# Mutating a minibinder against an Asp23/Gls24 family protein

The site on this Asp23/Gls24 family envelope stress response protein posed a mixed chemical problem. Exposed strand edges offered backbone hydrogen bonds, while the neighbouring surface interspersed greasy side chains with charged ones. A binder had to pair with the strands and cover the nonpolar patches without burying an unpartnered charge.

Target sequence: MNKGLINNNFGQVRISGEVIAMYAGLQAVECFGIVGMAAINMRDGLVRLLKRDSLSKGISVNIIDNKVSIDFHVIVSYGVSIMAVSDNLMTSVKYKVEKFSGMQVDKINVFVEGVRVID

Starting minibinder, 94 residues: SVDDMVLRDIIVVTRKKGKKPRIRLQFDDPEAAKLPMAAQVKKLKKQAKKQAKKFAKYGPKAKKLAKKQLKAKNALRDEALEAYNEQEAEEAAQ

Predicted complex (target, then binder):
């Protein structure tokens, strides 16, 4: 079952992978160089930019033994450094998701699905 | 709308706990992933050209956008190759 279980002084808290995906998406779109999340859709080499209320559709989260793996599918701005943008995204989201969830993030994949030329 | 669609890329950056980020290209064909990175980039540029032609069929606006995106994607692929070579050189020096 793709859920985290956290015990604290007030009881047990259950955190679903879907909640983590939406939270991670909200943090990711605030990162410089990230235009947004891409729909995970197998089409003829095309992807669609997801709206803010659907960000989790471009994010896969797997939780095993309270260890989190996150796959982001992103569209980046033209002219950005892939490594810098990806490193910043991964560093920021790891920190925030670990603080939010109380679980360790073991792996992050950033799939750069495309590039958007902004004007 | 056409403005919300982009040509798909297959550039992946991975970070595992305790490791440095690593860049790779991910193909549907696993044999392509075994090629030298420069050959992988060449293959990806060829695929991108095909994708751009398909996207251009959506109309004149899509055709103009496809040309812009193809240029941007190829620049991105050259950057990915450069980043990969830098990470390999850095690791070899250790």
């Amino acid at each position: 079952m793709n859920k985290g279980l956290i015990n604290n002084n007030f009881g047990q808290v259950r955190i679903s992978g879907e909640v983590i995906a939406m939270y991670a998406g909200l943090q990711a779109v605030e990162c410089f160089g990230i235009v947004g999340m891409a729909a995970i859709n197998m089409r003829d080499g095309l992807v669609r930019l997801l709206k803010r209320d659907s960000l989790s559709k471009g994010i896969s989260v797997n939780i095993i033994d309270n260890k989190v793996s996150i796959d982001f599918h992103v569209i980046v701005s033209y002219g950005v450094s892939i490594m810098a943008v990806s490193d910043n995204l991964m560093t920021s989201v790891k920190y925030k998701v670990e603080k939010f969830s109380g679980m360790q993030v073991d792996k992050i994949n950033v799939f750069v699905e495309g590039v958007r030329v902004i004007d | 709308s056409v403005d919300d669609m982009v040509l798909r890329d297959i550039i992946v950056v991975t970070r595992k706990k305790g490791k440095k980020p690593r860049i790779r290209l991910q193909f549907d064909d696993p044999e392509a992933a075994k090629l030298p990175m420069a050959a992988q980039v060449k293959k990806l540029k060829k695929q991108a050209k095909k994708q751009a032609k398909k996207f251009a069929k959506y109309g004149p606006k899509a055709k103009k956008l496809a040309k812009k995106q193809l240029k941007a994607k190829n620049a991105l692929r050259d950057e990915a190759l450069e980043a990969y070579n830098e990470q390999e050189a850095e690791e070899a020096a250790q």

All structures and statements about binding here came from computation, not experiment. Each mutant was compared with the parent sequence, meaning the best design up to that point. Mutated positions always belong to the binder, and target residues are labelled as such.

## Leucine 7 to lysine, arginine 8 to valine, glutamine 26 to tyrosine

The modelled interface deteriorated sharply. Arg8, in the loop after the first strand, had made a backbone hydrogen bond to target Gly45 and a salt bridge to target Glu113, and valine kept neither. Lys7 rested against target Gly45, while Tyr26 found no steady partner. Backbone bonds from Asp3 and Asp4 also vanished, suggesting that the N-terminal segment had loosened.

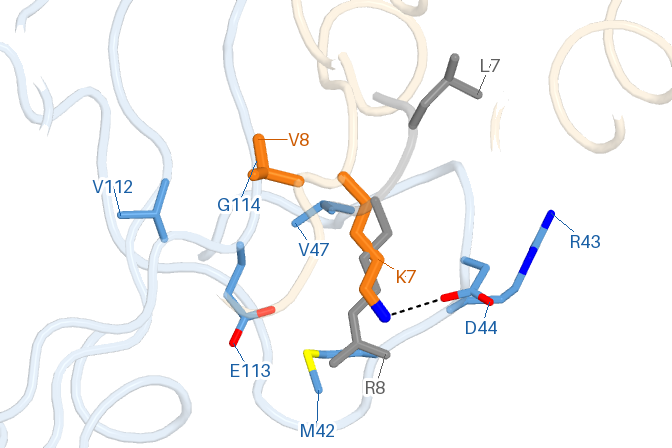
Arginine 8 to valine and leucine 7 to lysine near target Val47 and Glu113, with the old binder laid onto the new pose, old side chains gray, new ones orange and target residues blue. Throughout, dashed lines are the polar contacts of just the one model drawn; the text follows the consensus of the predictions, so the two can differ.

## Threonine 14 to leucine, lysine 17 to threonine, lysine 68 to isoleucine

This combination also brought a large deterioration. Leucine lacked the hydroxyl with which Thr14, on the second strand, had bonded to target Asn109. In the following loop, Thr17 lost the hydrogen bonds that Lys17 had made to target Gln104 and Asp106. Ile68 still lay against target Val117, so the damage probably arose along the strand.

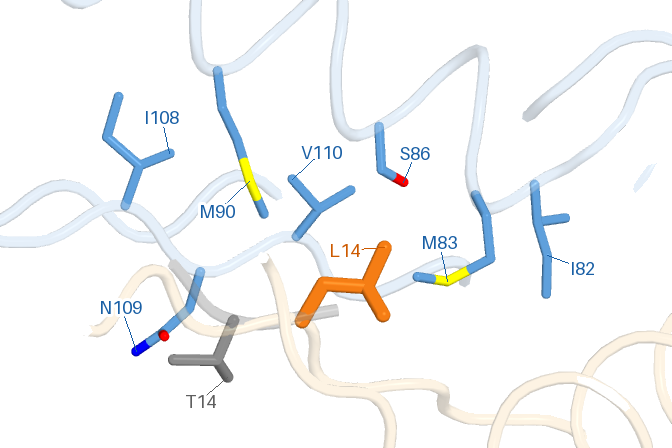
Threonine 14 to leucine, with target Met90, Ile108 and Asn109.

## Proline 21 to serine, lysine 68 to glutamate, leucine 76 to lysine

The modelled interface deteriorated severely, and the mutant could not be placed reliably. In the parent sequence, the loop residue Pro21 had touched target Met90, while Lys68 and Leu76 on the third helix had met target Val117 and target Ile82 and Val115, respectively. A charge in that last, greasy patch was a plausible but unproven cause.

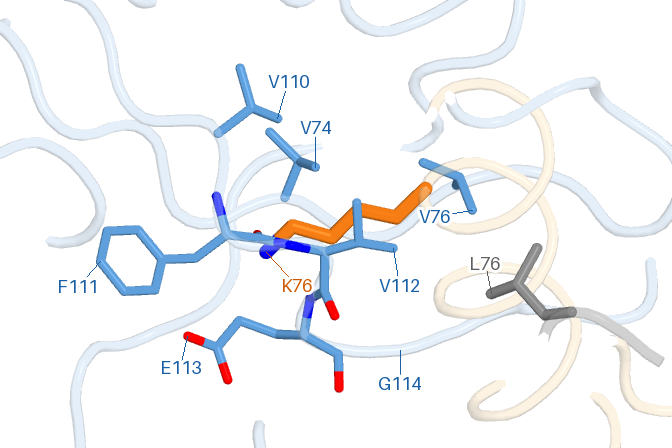
Leucine 76 to lysine, laid onto the earlier design's pose, with target Val76, Val110 and Val112.

## Leucine 76 to phenylalanine

With this mutation alone, the modelled interface deteriorated. Phenylalanine kept leucine's contacts with target Ile82 and Val115 and added target Val76 and Val112. The extra contact did not explain the decline, though a rigid ring may have fitted the space less comfortably.

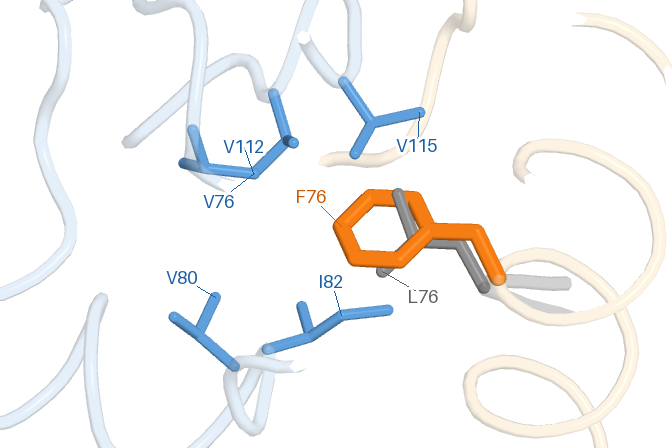
Leucine 76 to phenylalanine among target Val76, Ile82, Val112 and Val115.

## Valine 6 to phenylalanine, arginine 15 to tyrosine, alanine 83 to isoleucine

The modelled interface improved, and this mutant became the parent sequence. On the first strand, Phe6 retained valine's contacts with target Val47 and Ile75 and reached further, to target Val115 and Arg116. On the second, Tyr15 gave up arginine's salt bridge to target Asp87 but lay against target Met90, Lys94, Lys107 and Ile108. Ile83, on the third helix, met target Met83 as alanine had. Broader nonpolar coverage probably helped, although no single mutation could be credited.

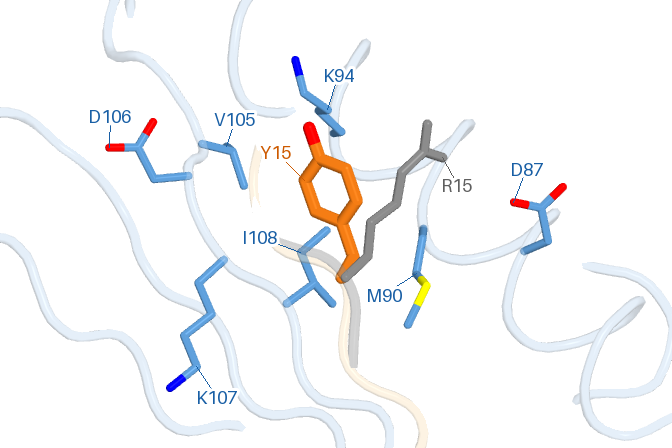
Arginine 15 to tyrosine, with target Asp87, Met90, Lys94 and Ile108.

## Phenylalanine 6 to alanine, lysine 64 to aspartate, lysine 68 to alanine

Together these made the modelled interface deteriorate. Ala6 held no steady contact, losing both the ring's packing and the backbone bond to target Val47. On the third helix, Ala68 forfeited a salt bridge to target Asp119, and Asp64 lost a faint contact with the same residue. Either region could have been responsible.

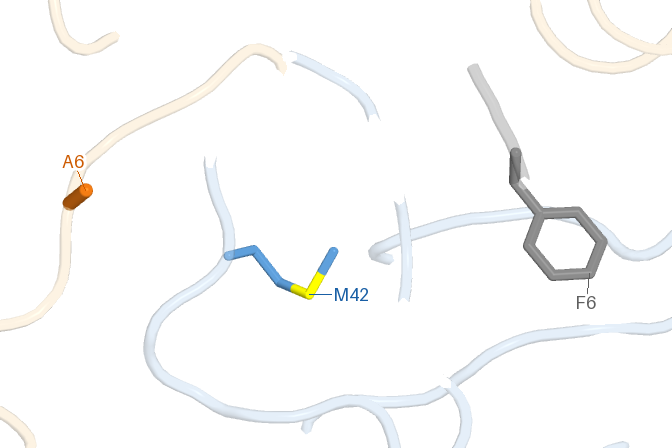
Phenylalanine 6 to alanine, with the old binder laid onto the new pose and target Met42 drawn.

## Lysine 54 to leucine

The modelled interface was essentially unchanged, and the parent sequence stayed. Both side chains only grazed target Asp44 from the second helix, suggesting that the charge contributed little.

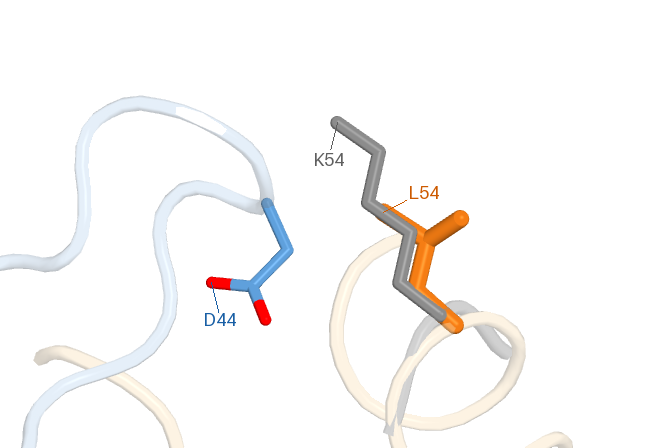
Lysine 54 to leucine beside target Asp44.

## Glutamine 69 to valine

Here the modelled interface deteriorated. Gln69, on the third helix, had brushed target Val115 and Val117, and valine brushed only the latter. Further away, Asp4 lost its backbone bond to target Leu49 and Tyr58 its bond to target Asp44, so the cost may have been indirect.

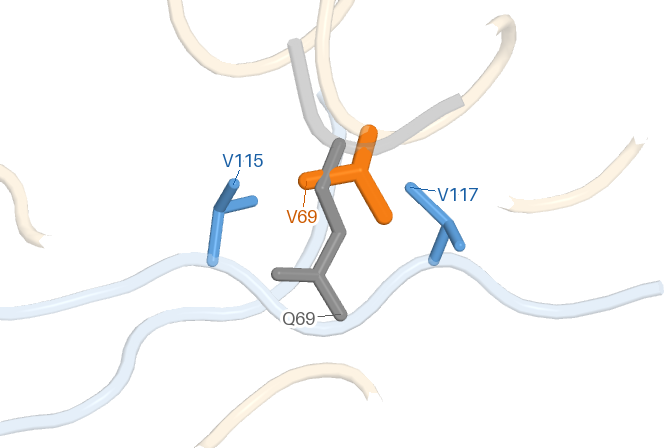
Glutamine 69 to valine near target Val115 and Val117.

## Tyrosine 15 to threonine, isoleucine 23 to leucine, glutamate 79 to aspartate

A deterioration followed. Thr15 kept the backbone bond to target Ile108 and the contact with target Met90, but no longer reached target Lys94 or Lys107. Asp79, on the third helix, lost glutamate's hydrogen bond to the backbone of target Ile82. Leu23, on the third strand, still met target Met83, leaving the shortened side chains as the likelier causes.

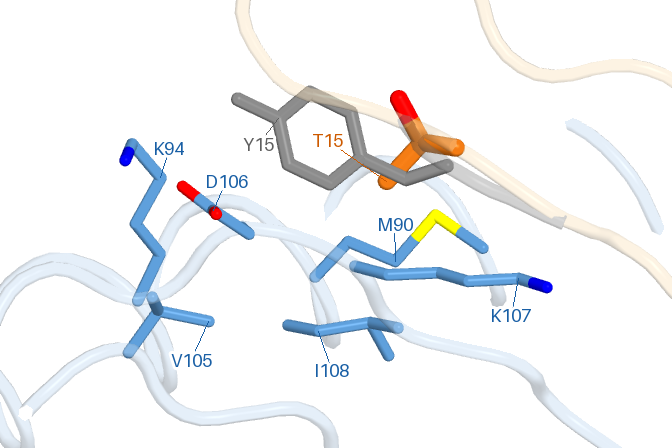
Tyrosine 15 to threonine, with target Met90, Lys94, Lys107 and Ile108.

## Glutamine 69 to phenylalanine

The modelled interface deteriorated greatly. The ring settled against target Val117, which glutamine had only brushed, while Asp4 stopped packing against target Leu49. These small shifts did not account for so large a loss, but like the valine result they suggested that a nonpolar replacement suited this position poorly.

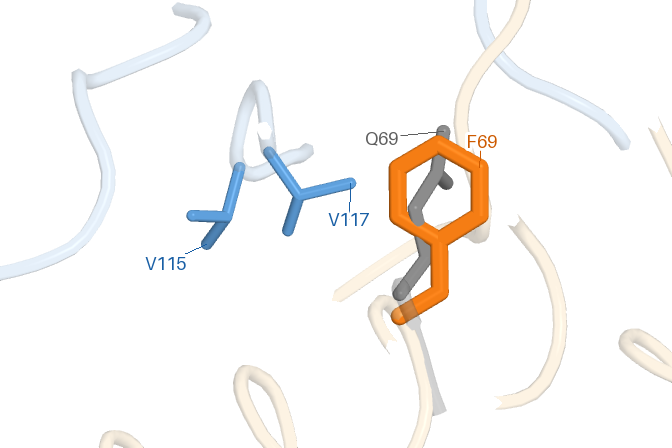
Glutamine 69 to phenylalanine near target Val115 and Val117.

## Lysine 73 to alanine

This mutation improved the modelled interface and was carried into the parent sequence. Lys73, on the third helix, had made no steady contact, whereas alanine lightly touched target Val115. Ile83 also gained target Ile82, although Arg8 lost its salt bridge to target Glu113. Removing a long, charged side chain may have let the helix settle against the nonpolar surface.

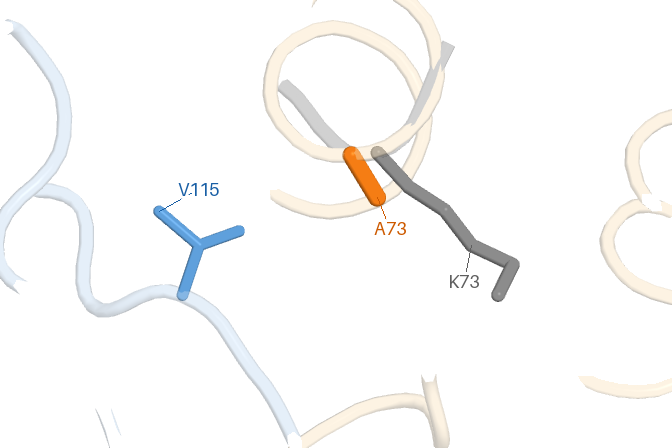
Lysine 73 to alanine near target Val115.

## Lysine 54 to asparagine

The modelled interface held level, so the mutation was not kept. In the updated parent sequence, Lys54 had bonded to the backbone of target Asp44, and asparagine made no steady contact. As with leucine, the lysine appeared dispensable.

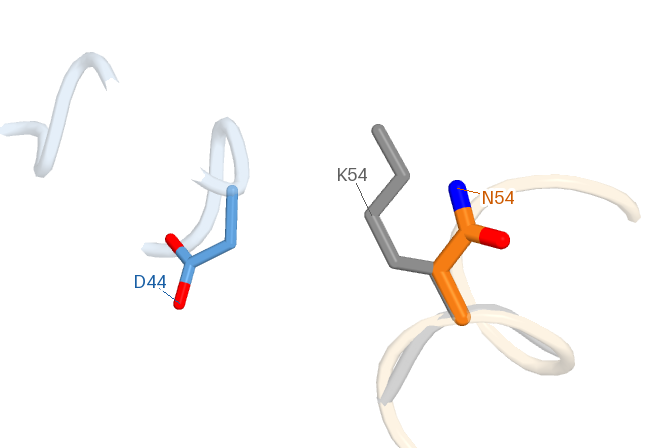
Lysine 54 to asparagine near target Asp44.

## Lysine 16 to glutamate, tyrosine 58 to arginine, isoleucine 83 to valine

No appreciable change in the modelled interface resulted, and the parent sequence stayed. On the second strand, Glu16 replaced a like-charge encounter with target Lys107 by a salt bridge. On the second helix, Arg58 turned a hydrogen bond with target Asp44 into a salt bridge but approached the positive target Arg48. Val83 lost target Ile82. Gains and losses may have cancelled.

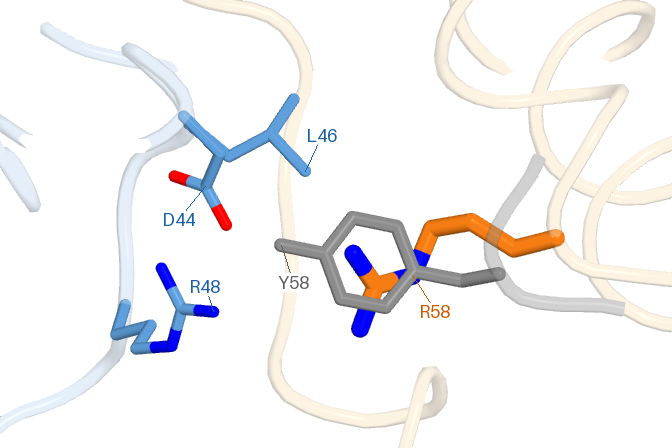
Tyrosine 58 to arginine, with target Asp44, Leu46 and Arg48.

## Arginine 24 to phenylalanine

The modelled interface deteriorated steeply. Arg24, on the third strand, had only skimmed target Asn109 and Phe111, and phenylalanine made no steady contact. Tyr15, which in this parent sequence had lain against target Ser86 and bonded to target Asp87, shifted toward target Lys94. Arginine may have supported the binder's sheet, but its own target contacts did not explain the result.

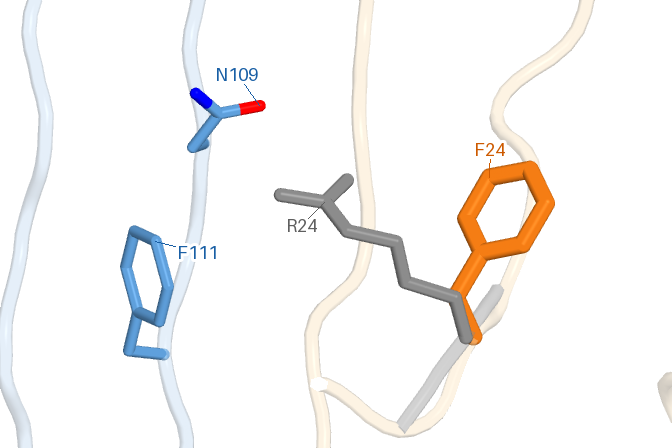
Arginine 24 to phenylalanine near target Asn109 and Phe111.

## Arginine 8 to glycine, aspartate 9 to proline, phenylalanine 55 to leucine

These mutations caused the modelled interface to deteriorate. Gly8 lost arginine's packing against target Ile40 and Val47. Its loop neighbour Pro9, having no amide hydrogen, did not keep the backbone bond to target Glu113. Leu55, on the second helix, still covered target Leu46, so the loop was the likelier source.

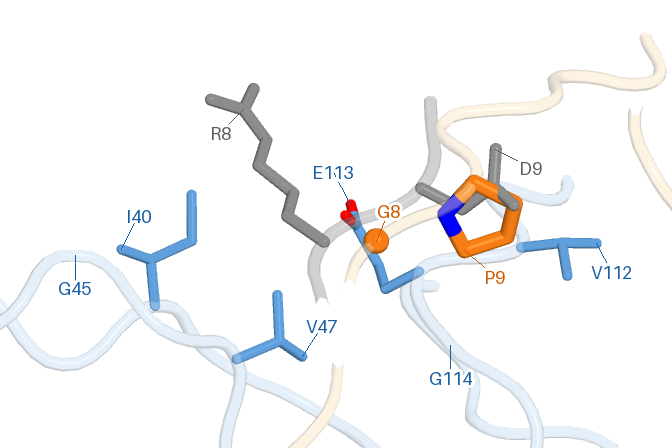
Arginine 8 to glycine and aspartate 9 to proline, with target Ile40, Val47 and Glu113.

## Phenylalanine 6 to tyrosine, aspartate 9 to lysine, valine 12 to isoleucine

The deterioration in the modelled interface was large. Tyr6 gained a hydrogen bond to target Arg116 but stopped packing against target Val47. Lys9 kept the backbone pairing with target Glu113 without the side packing, and Ile12, on the second strand, retained target Phe111 but lost target Asn109. Tyr15 again left target Ser86 and Asp87. New hydrogen bonds apparently did not make up for disturbed packing.

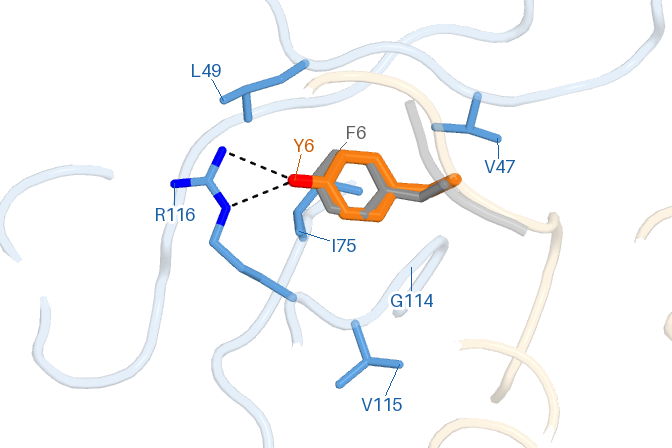
Phenylalanine 6 to tyrosine, with target Val47, Ile75, Val115 and Arg116.

## Aspartate 4 to tryptophan, glutamine 69 to tyrosine, glutamate 79 to tryptophan

The modelled interface deteriorated heavily. Trp4, near the N-terminus, lost the backbone bond to target Leu49, and nearby Phe6 lost its bond to target Val47. Trp79 gave up glutamate's hold on target Ile82. Tyr69 bonded to the backbone of target Val117, but the bulky rings together seemed to displace more than they added.

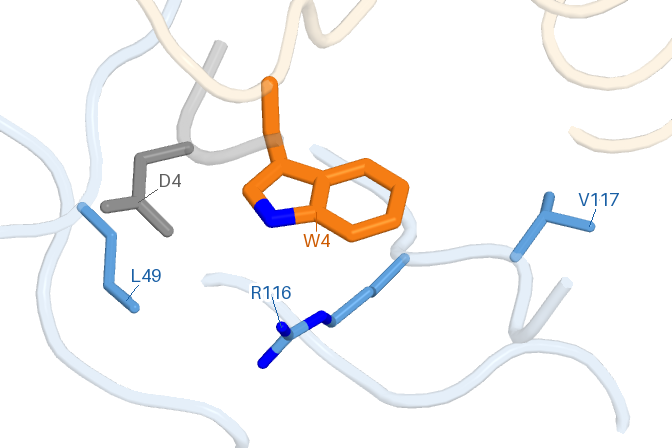
Aspartate 4 to tryptophan near target Leu49, Arg116 and Val117.

## The resulting design

The best design carried valine 6 to phenylalanine, arginine 15 to tyrosine, lysine 73 to alanine and alanine 83 to isoleucine. Its modelled interface was confidently predicted and greatly improved over the start.

Final sequence: SVDDMFLRDIIVVTYKKGKKPRIRLQFDDPEAAKLPMAAQVKKLKKQAKKQAKKFAKYGPKAKKLAKKQLKAANALRDEALEIYNEQEAEEAAQ

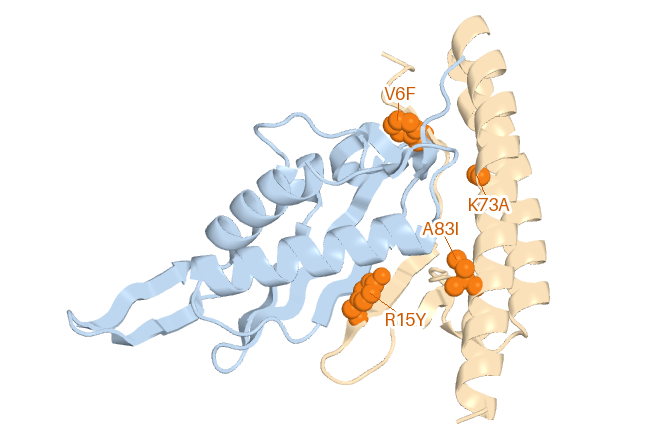
The whole final complex, with the target pale blue, the binder pale orange and side chains that differ from the start as orange spheres.

## What the predictions favored at this site

The predictions favored intact backbone pairing, from binder Asp4 and Phe6 to target Leu49 and Val47, and along binder residues 9 to 17 to the target stretch from Glu113 to Asp106. The preferred binder side chains were phenylalanine at 6, against target Ile75 and Val115, tyrosine at 15, beside target Met90, and aliphatic residues at 76 and 83, over target Ile82 and Met83. Binder position 73 did better with a small side chain. Hydrogen bonding from binder Thr14, Lys17 and Glu79 appeared worth keeping, although these were only changed in combination, while binder position 54 was tolerant.

The changes to avoid were phenylalanine at binder position 24 or 76, valine or phenylalanine at 69 and, less certainly, a charge at 76 or proline at 9. Added contacts or salt bridges were not enough on their own to improve predicted binding.